Client: The target is a thioredoxin-like fold domain-containing protein from Caldivirga.

Target sequence: MEVIVITASWDVHLGFIKYHCRRLLRKGIPCEVTMINNNDAKELLIKYGVKNGIIRIPTVLVLSKNGVNVIDVYQLRSL

Starting nanobody, numbered sequentially along the chain: EVQLVESGGGLVQPGGSLRLSCAASGRTSSIFVMAWFRQAPGQEREFVAGILVRDGFTLYADSVRGRFTNSRDNSKNTLYLQMNSLRAEDTAVYYCAAFKRPGGDIRLHASSFDYWGQGTLVTVSS

Folding the sequences together gives this model.
């Protein structure tokens, strides 16, 4: 299992994201925080974080052998 | 506080190109999103293209993807829309719009935008 968080410098959740991403890393779960101005992050955001005219910031992806799941940012706490 | 002025509209044949400009002035430093909308007669304003100004992230309506390109000149506070391969259904008044207050999610619906230009008419006709 691997976690990718796509966010922006103005995201009010940054403190929460950074805290829980560090916690996951201590548990041996890869967790990356990336900004939407990164080219790879832009592609993931378009694919998974844009729906019905809404750009979701942050977009939180859980990657496994079974695919990519999008979760709510507060669900980072439960992983 | 923010004024938006569109220019570059006109009459063009199908398959032709136009470039629209939107000059922003006033208290522009806090603009987070700029976008183009269009409105055909009897229709609601529809999203065409947008840019998250501070991040450079661009998004397009499916109907224009691959034909229109959004870009920005930061030194002039100007948003451009390059429109290629124009079709009759692209005929509309094109509006520039801006939005200052991101709270997380960015909603690309006309009701979310605080500032609007006067519009510029694009007519695609053979």
């Amino acid at each position: 299992m691997e976690v990718i968080v796509i966010t922006a410098s103005w995201d009010v959740h940054l403190g929460f994201i950074k805290y829980h991403c560090r916690r996951l890393l201590r548990k041996g779960i890869p967790c990356e925080v990336t900004m939407i101005n990164n080219n790879d992050a832009k592609e993931l955001l378009i694919k998974y974080g844009v729906k019905n005219g809404i750009i979701r910031i942050p977009t939180v992806l859980v990657l496994s052998k079974n695919g990519v799941n999008v979760i709510d940012v507060y669900q980072l706490r439960s992983l | 506080e923010v004024q938006l002025v569109e220019s570059g509209g006109g009459l063009v044949q199908p398959g032709g190109s136009l470039r629209l400009s939107c000059a922003a002035s006033g208290r522009t430093s806090s603009i987070f999103v700029m976008a183009w909308f269009r409105q055909a007669p009897g229709q609601e304003r529809e999203f065409v293209a947008g840019i998250l100004v501070r991040d450079g992230f661009t998004l397009y309506a499916d109907s224009v993807r691959g034909r229109f390109t959004n870009s920005r000149d930061n030194s002039k506070n100007t948003l451009y829309l390059q429109m290629n391969s124009l079709r009759a259904e692209d005929t509309a008044v094109y509006y520039c719009a801006a939005f200052k207050r991101p709270g997380g999610d960015i909603r690309l619906h006309a009701s979310s935008f605080d500032y609007w230009g006067q519009g510029t008419l694009v007519t695609v006709s053979s």

Consultant: Every structure and binding outcome here is computed, and none comes from a measurement.

Client: What does K100->Y do in the nanobody's CDR3?

Consultant: Computed binding is essentially unchanged. Neither lysine nor tyrosine keeps a steady contact with the target, so the new ring has no evident partner. The parent sequence keeps K100.

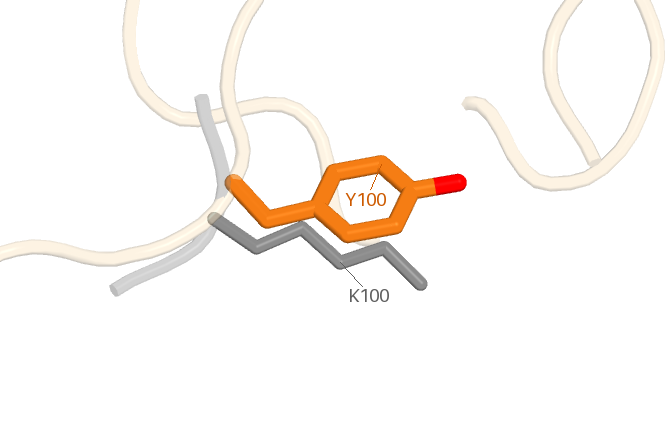
K100->Y, with no target residue near enough to draw, in the close-up colours of gray for the old side chain, orange for the new and blue for the target. These views use one predicted model apiece and draw its polar contacts as dashes; the text follows the consensus of the predictions, so the two can differ.

Client: And L108->R, further along CDR3?

Consultant: This mutant is predicted to bind far more weakly and is dropped. L108 rests against target I55 and forms a main-chain hydrogen bond with target G53. With arginine, no reliable binding pose emerges. A charged group probably suits that nonpolar surface poorly.

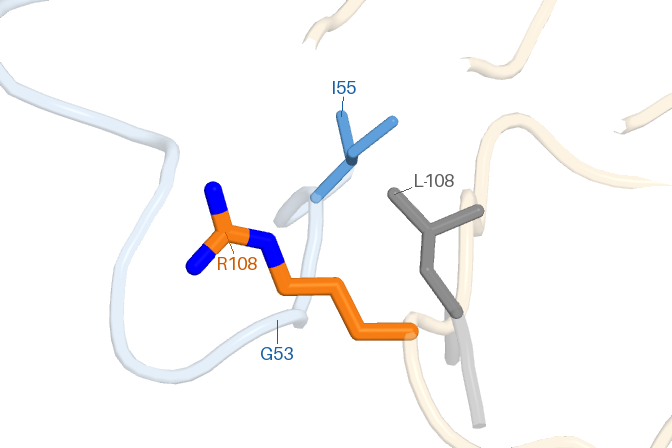
L108->R overlaid on the parent's pose, with target G53 and I55.

Client: What about L52->F in CDR2?

Consultant: It is expected to reduce affinity, so leucine stays. L52 only grazes target W10, I36 and I55, which might suggest a gap to fill. Yet the mutant's placement is uncertain, perhaps because a rigid ring needs more room than that space offers.

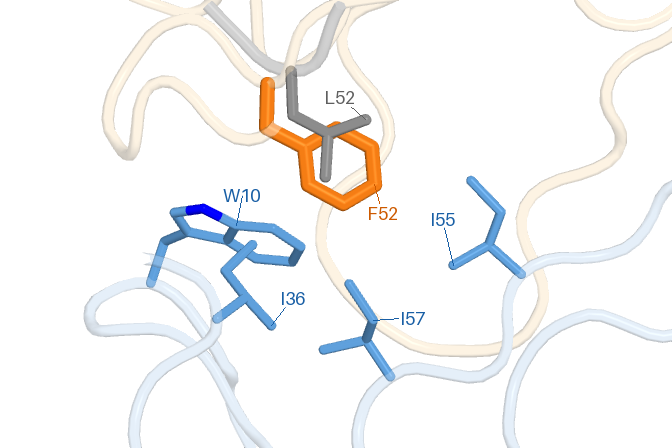
L52->F among target W10, I36, I55 and I57.

Client: How does reversing a CDR3 charge with D105->K fare?

Consultant: It performs about the same in silico. D105 lies against target I54 and R56 and hydrogen-bonds to the backbone of target I57. Lysine keeps the I54 contact but loses that bond and brings positive charge near R56. Meanwhile, binder G104 gains a main-chain bond to I57, which may compensate. D105 is retained.

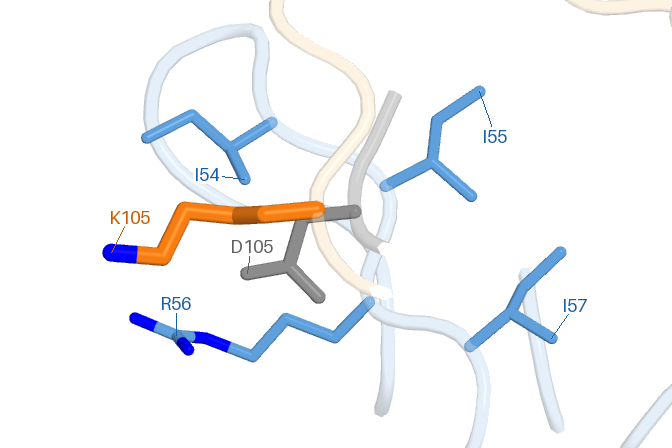
D105->K beside target I54, I55, R56 and I57.

Client: What happens with F57->W in CDR2?

Consultant: Computed binding goes down. F57 sits against K42, L45 and I46 of a target helix, along with target I55. Tryptophan reaches the same residues, but binder L59 loses its contact with target V50. The larger ring may displace its neighbour, and the parent sequence keeps phenylalanine.

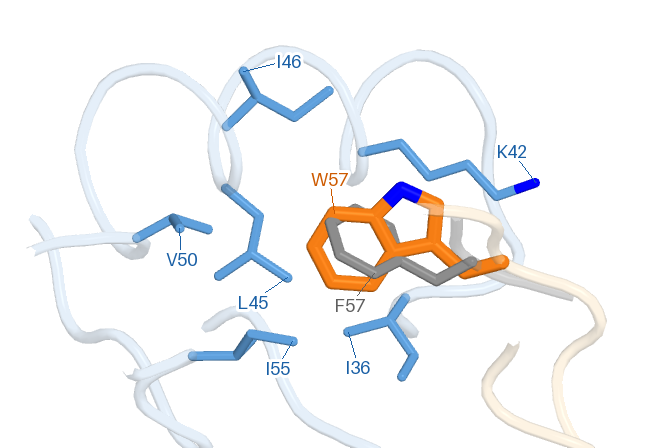
F57->W with target I36, K42, L45, I46, V50 and I55.

Client: And F32->Y/L52->I/F57->I/G104->D, spanning all three CDRs?

Consultant: The combination underperforms badly in silico and is discarded. In the parent sequence, F32 leans on target W10, F57 covers the helix patch, and L52 and G104 touch the target only lightly. The mutant has no dependable pose. Losing the ring at 57 or the flexibility at 104 could matter, but no single edit can be blamed.

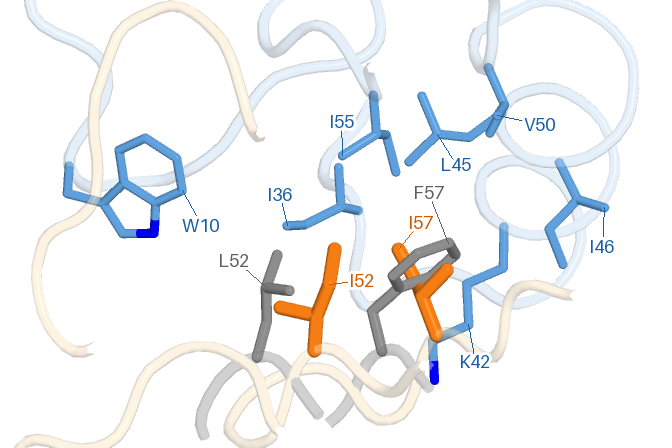
F57->I and L52->I with target W10, I36, K42, L45, I46, V50 and I55.

Client: What does L59->F do in CDR2?

Consultant: Predicted affinity hardly moves. L59 contacts target V50 and I55, whereas phenylalanine keeps only I55, and binder L108 now settles against target G53. This looks like an even trade at a position that tolerates either hydrophobic side chain. L59 stays.

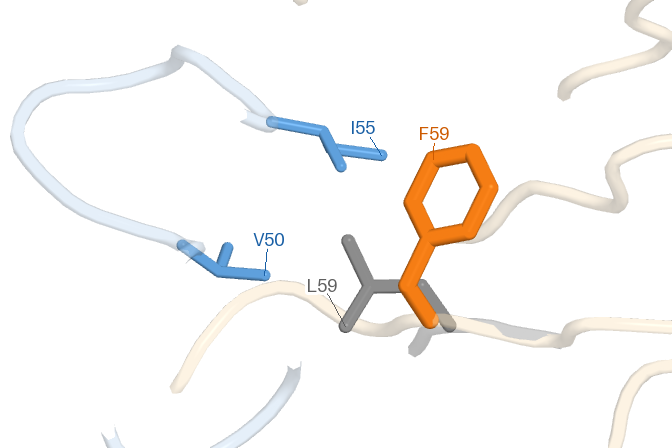
L59->F next to target V50 and I55.

Client: Back at position 57, what about F57->V?

Consultant: Valine is predicted to impair binding and is not kept. The mutant cannot be placed with confidence, plausibly because valine is too short to span target K42, L45, I46 and I55. Since tryptophan also falls short, the site seems to select for fit as well as hydrophobicity.

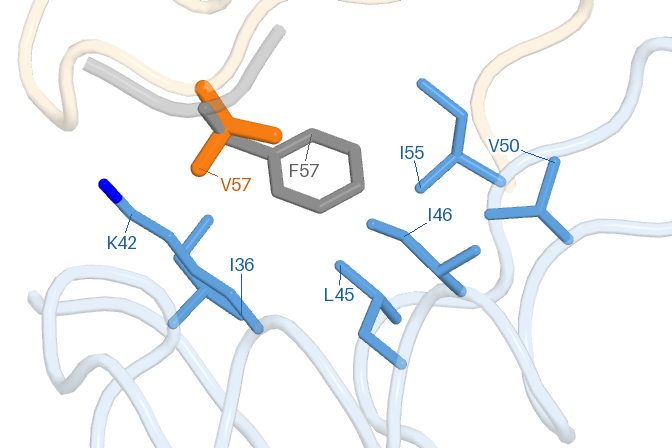
F57->V facing target I36, K42, L45, I46, V50 and I55.

Client: How does R107->Y in CDR3 turn out?

Consultant: It is expected to enhance affinity, and this mutant becomes the parent sequence. Both side chains lie against target I54, but binder G103 now forms a main-chain hydrogen bond with target V12. A flat ring on I54 may help settle the loop so that this bond can form.

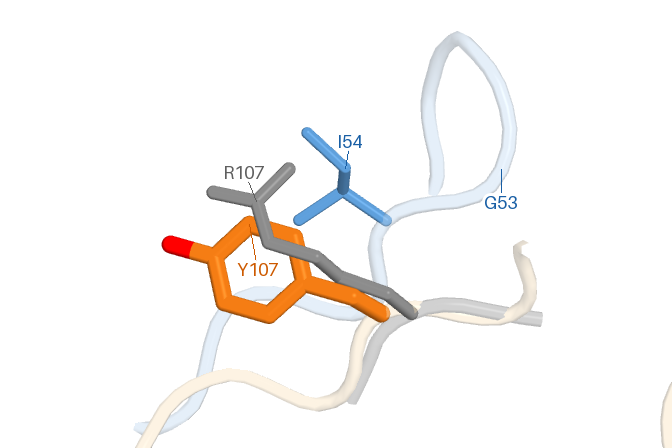
R107->Y beside target G53 and I54.

Client: What comes of F32->V/G56->A/D105->N/I106->T?

Consultant: Computed binding drops sharply, so none of these is carried forward. In the parent sequence, F32 and I106 both contact target W10, while G56 brushes target K42. D105 hydrogen-bonds to target I57, and I106 both touches target I55 and pairs with its backbone. The mutant yields no trustworthy pose. Removing nonpolar surface around W10 and I55 is a possible cause, but the edits cannot be separated.

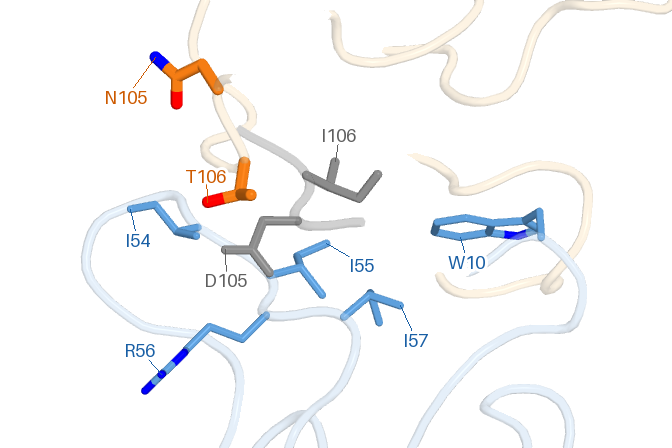
I106->T and D105->N overlaid on the parent's pose, with target W10, I54, I55, R56 and I57.

Client: And Y107->I?

Consultant: The mutant is predicted to bind more weakly, so Y107 remains. Isoleucine only skims target G53 and I54, and the bond between binder G103 and target V12 disappears. Tyrosine and arginine both rest on I54, suggesting that reach matters more here than being nonpolar.

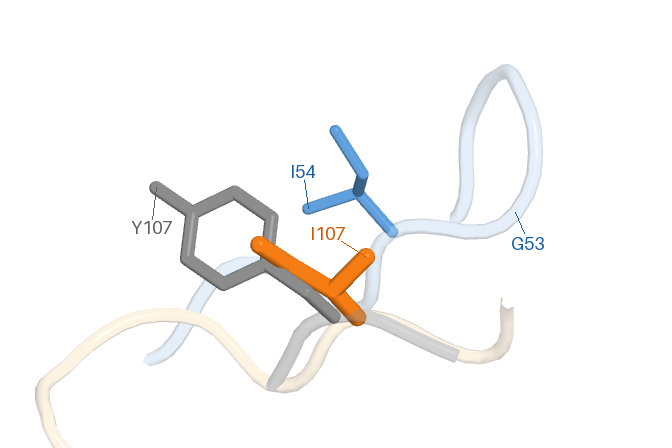
Y107->I near target G53 and I54.

Client: What about G103->S in the same loop?

Consultant: It underperforms in silico and is left out. The main-chain bond from G103 to target V12 is lost, and serine makes only a glancing contact with target W10. Glycine allows backbone angles that other residues resist, which may be what this bond requires.

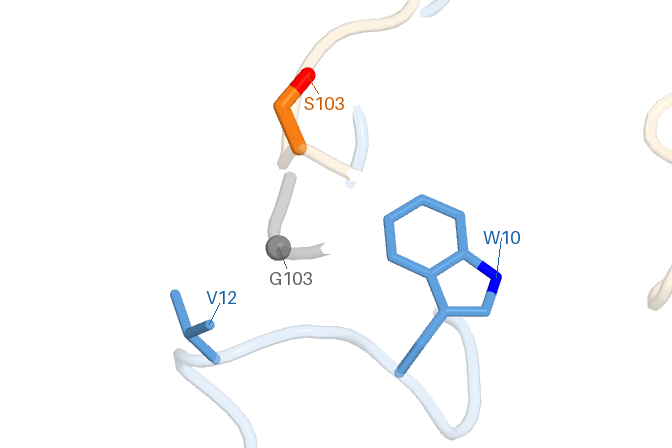
G103->S with target W10 and V12.

Client: What does I106->V do in CDR3?

Consultant: Computed binding goes up, and V106 enters the parent sequence. Valine keeps both the main-chain bond and the side-chain contact with target I55, while giving up isoleucine's contact with target W10. The contacts do not explain the gain, though a smaller side chain might let the loop seat more easily.

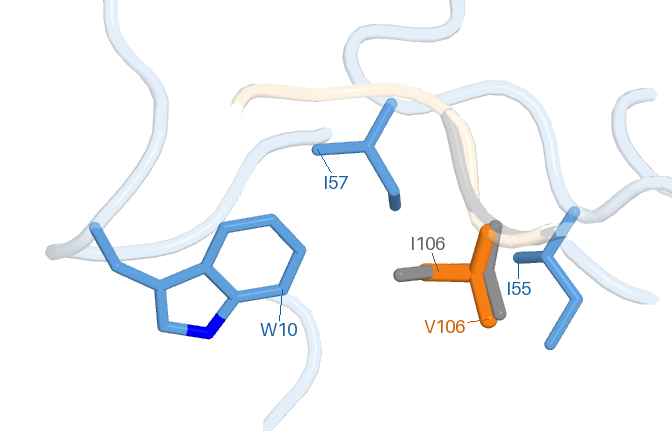
I106->V among target W10, I55 and I57.

Client: How about L108->H?

Consultant: Histidine is expected to reduce affinity greatly and is rejected. Leucine's contact with target I55 and main-chain bond to target G53 give way to an uncertain pose. Arginine has the same effect, so this position probably needs a nonpolar side chain against I55.

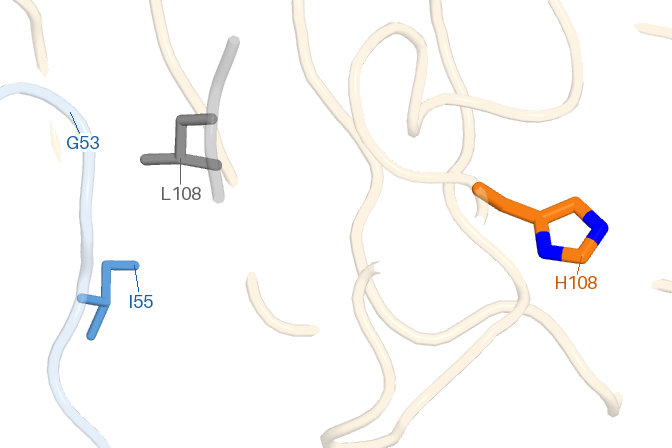
L108->H overlaid on the parent's pose, with target G53 and I55.

Client: And D55->E in CDR2?

Consultant: This edit is predicted to improve binding and is carried forward. Glutamate keeps aspartate's hydrogen bond to target W10 and contact with target I36, and its backbone now bonds to target K42. Nearby, the backbone of binder R54 bonds to target N37, binder L52 closes onto target I55, and binder F57 reaches I36. The extra methylene may let CDR2 sit more snugly while still reaching W10.

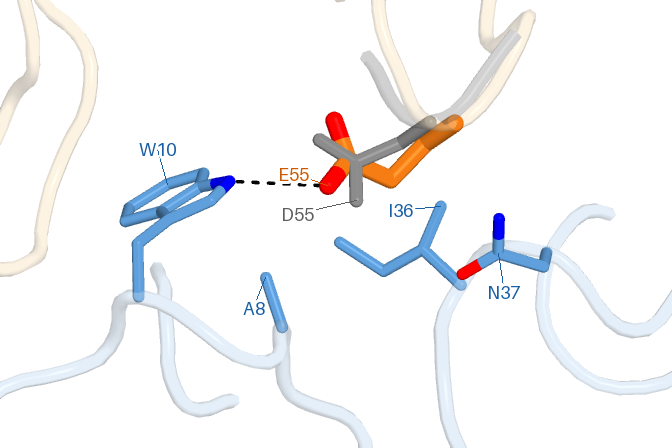
D55->E with target A8, W10, I36 and N37.

Client: What happens with F99->M/K100->G/Y107->R/H109->F, all in CDR3?

Consultant: The mutant outperforms the parent sequence in silico and replaces it. Positions 99 and 100 have no steady target contact before or after. R107 lies against target I54, as tyrosine does. H109 contacts target G53, and phenylalanine extends that to I54, while binder D105 loses its contact with target R56. More nonpolar cover on I54 could help, as could a change in loop shape, but no edit is isolated. In particular, this does not show that arginine beats tyrosine at 107.

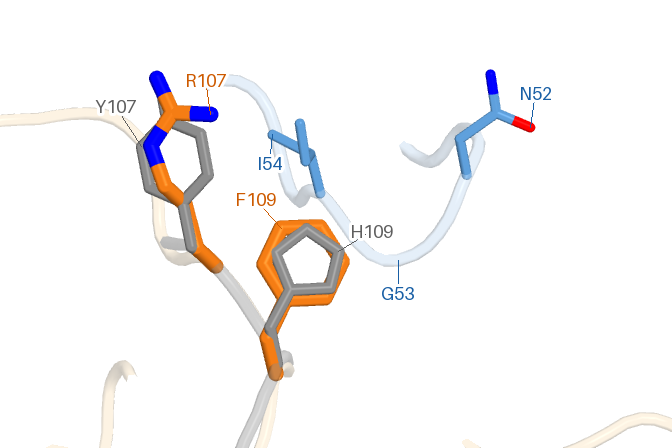
H109->F and Y107->R with target N52, G53 and I54.

Client: Which design comes out best overall?

Consultant: That last mutant, which differs from the start by D55->E/F99->M/K100->G/I106->V/H109->F. It is predicted to bind far more tightly than the starting nanobody, and its modelled interface is confident.

Final sequence: EVQLVESGGGLVQPGGSLRLSCAASGRTSSIFVMAWFRQAPGQEREFVAGILVREGFTLYADSVRGRFTNSRDNSKNTLYLQMNSLRAEDTAVYYCAAMGRPGGDVRLFASSFDYWGQGTLVTVSS

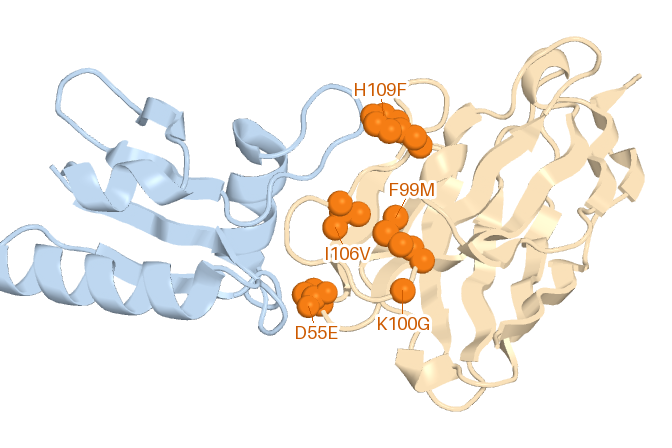
The whole final complex, with the target pale blue, the binder pale orange and side chains that differ from the start as orange spheres.

Client: So what does this target want from a binder?

Consultant: The predictions favor a CDR3 that pairs its backbone with the target's loops: binder D105 with I57, V106 with I55, L108 with G53, and G103 with V12. Glycine is preferred to serine at 103, and valine to isoleucine at 106.

They also favor nonpolar cover for target I55, supplied by binder L52, F57, L59, V106 and L108. Phenylalanine is the best fit tried at 57, where it also spans target K42, L45 and I46. Target I54 appears to suit a long or aromatic side chain at 107, with F109 alongside. Target W10 is surrounded by binder F32, R101 and P102 and hydrogen-bonded by E55, where glutamate is favored over aspartate.

The predictions argue against arginine or histidine at 108, phenylalanine at 52, tryptophan or valine at 57, and isoleucine at 107. Positions 59, 100 and 105 look more forgiving, at least for the replacements tried.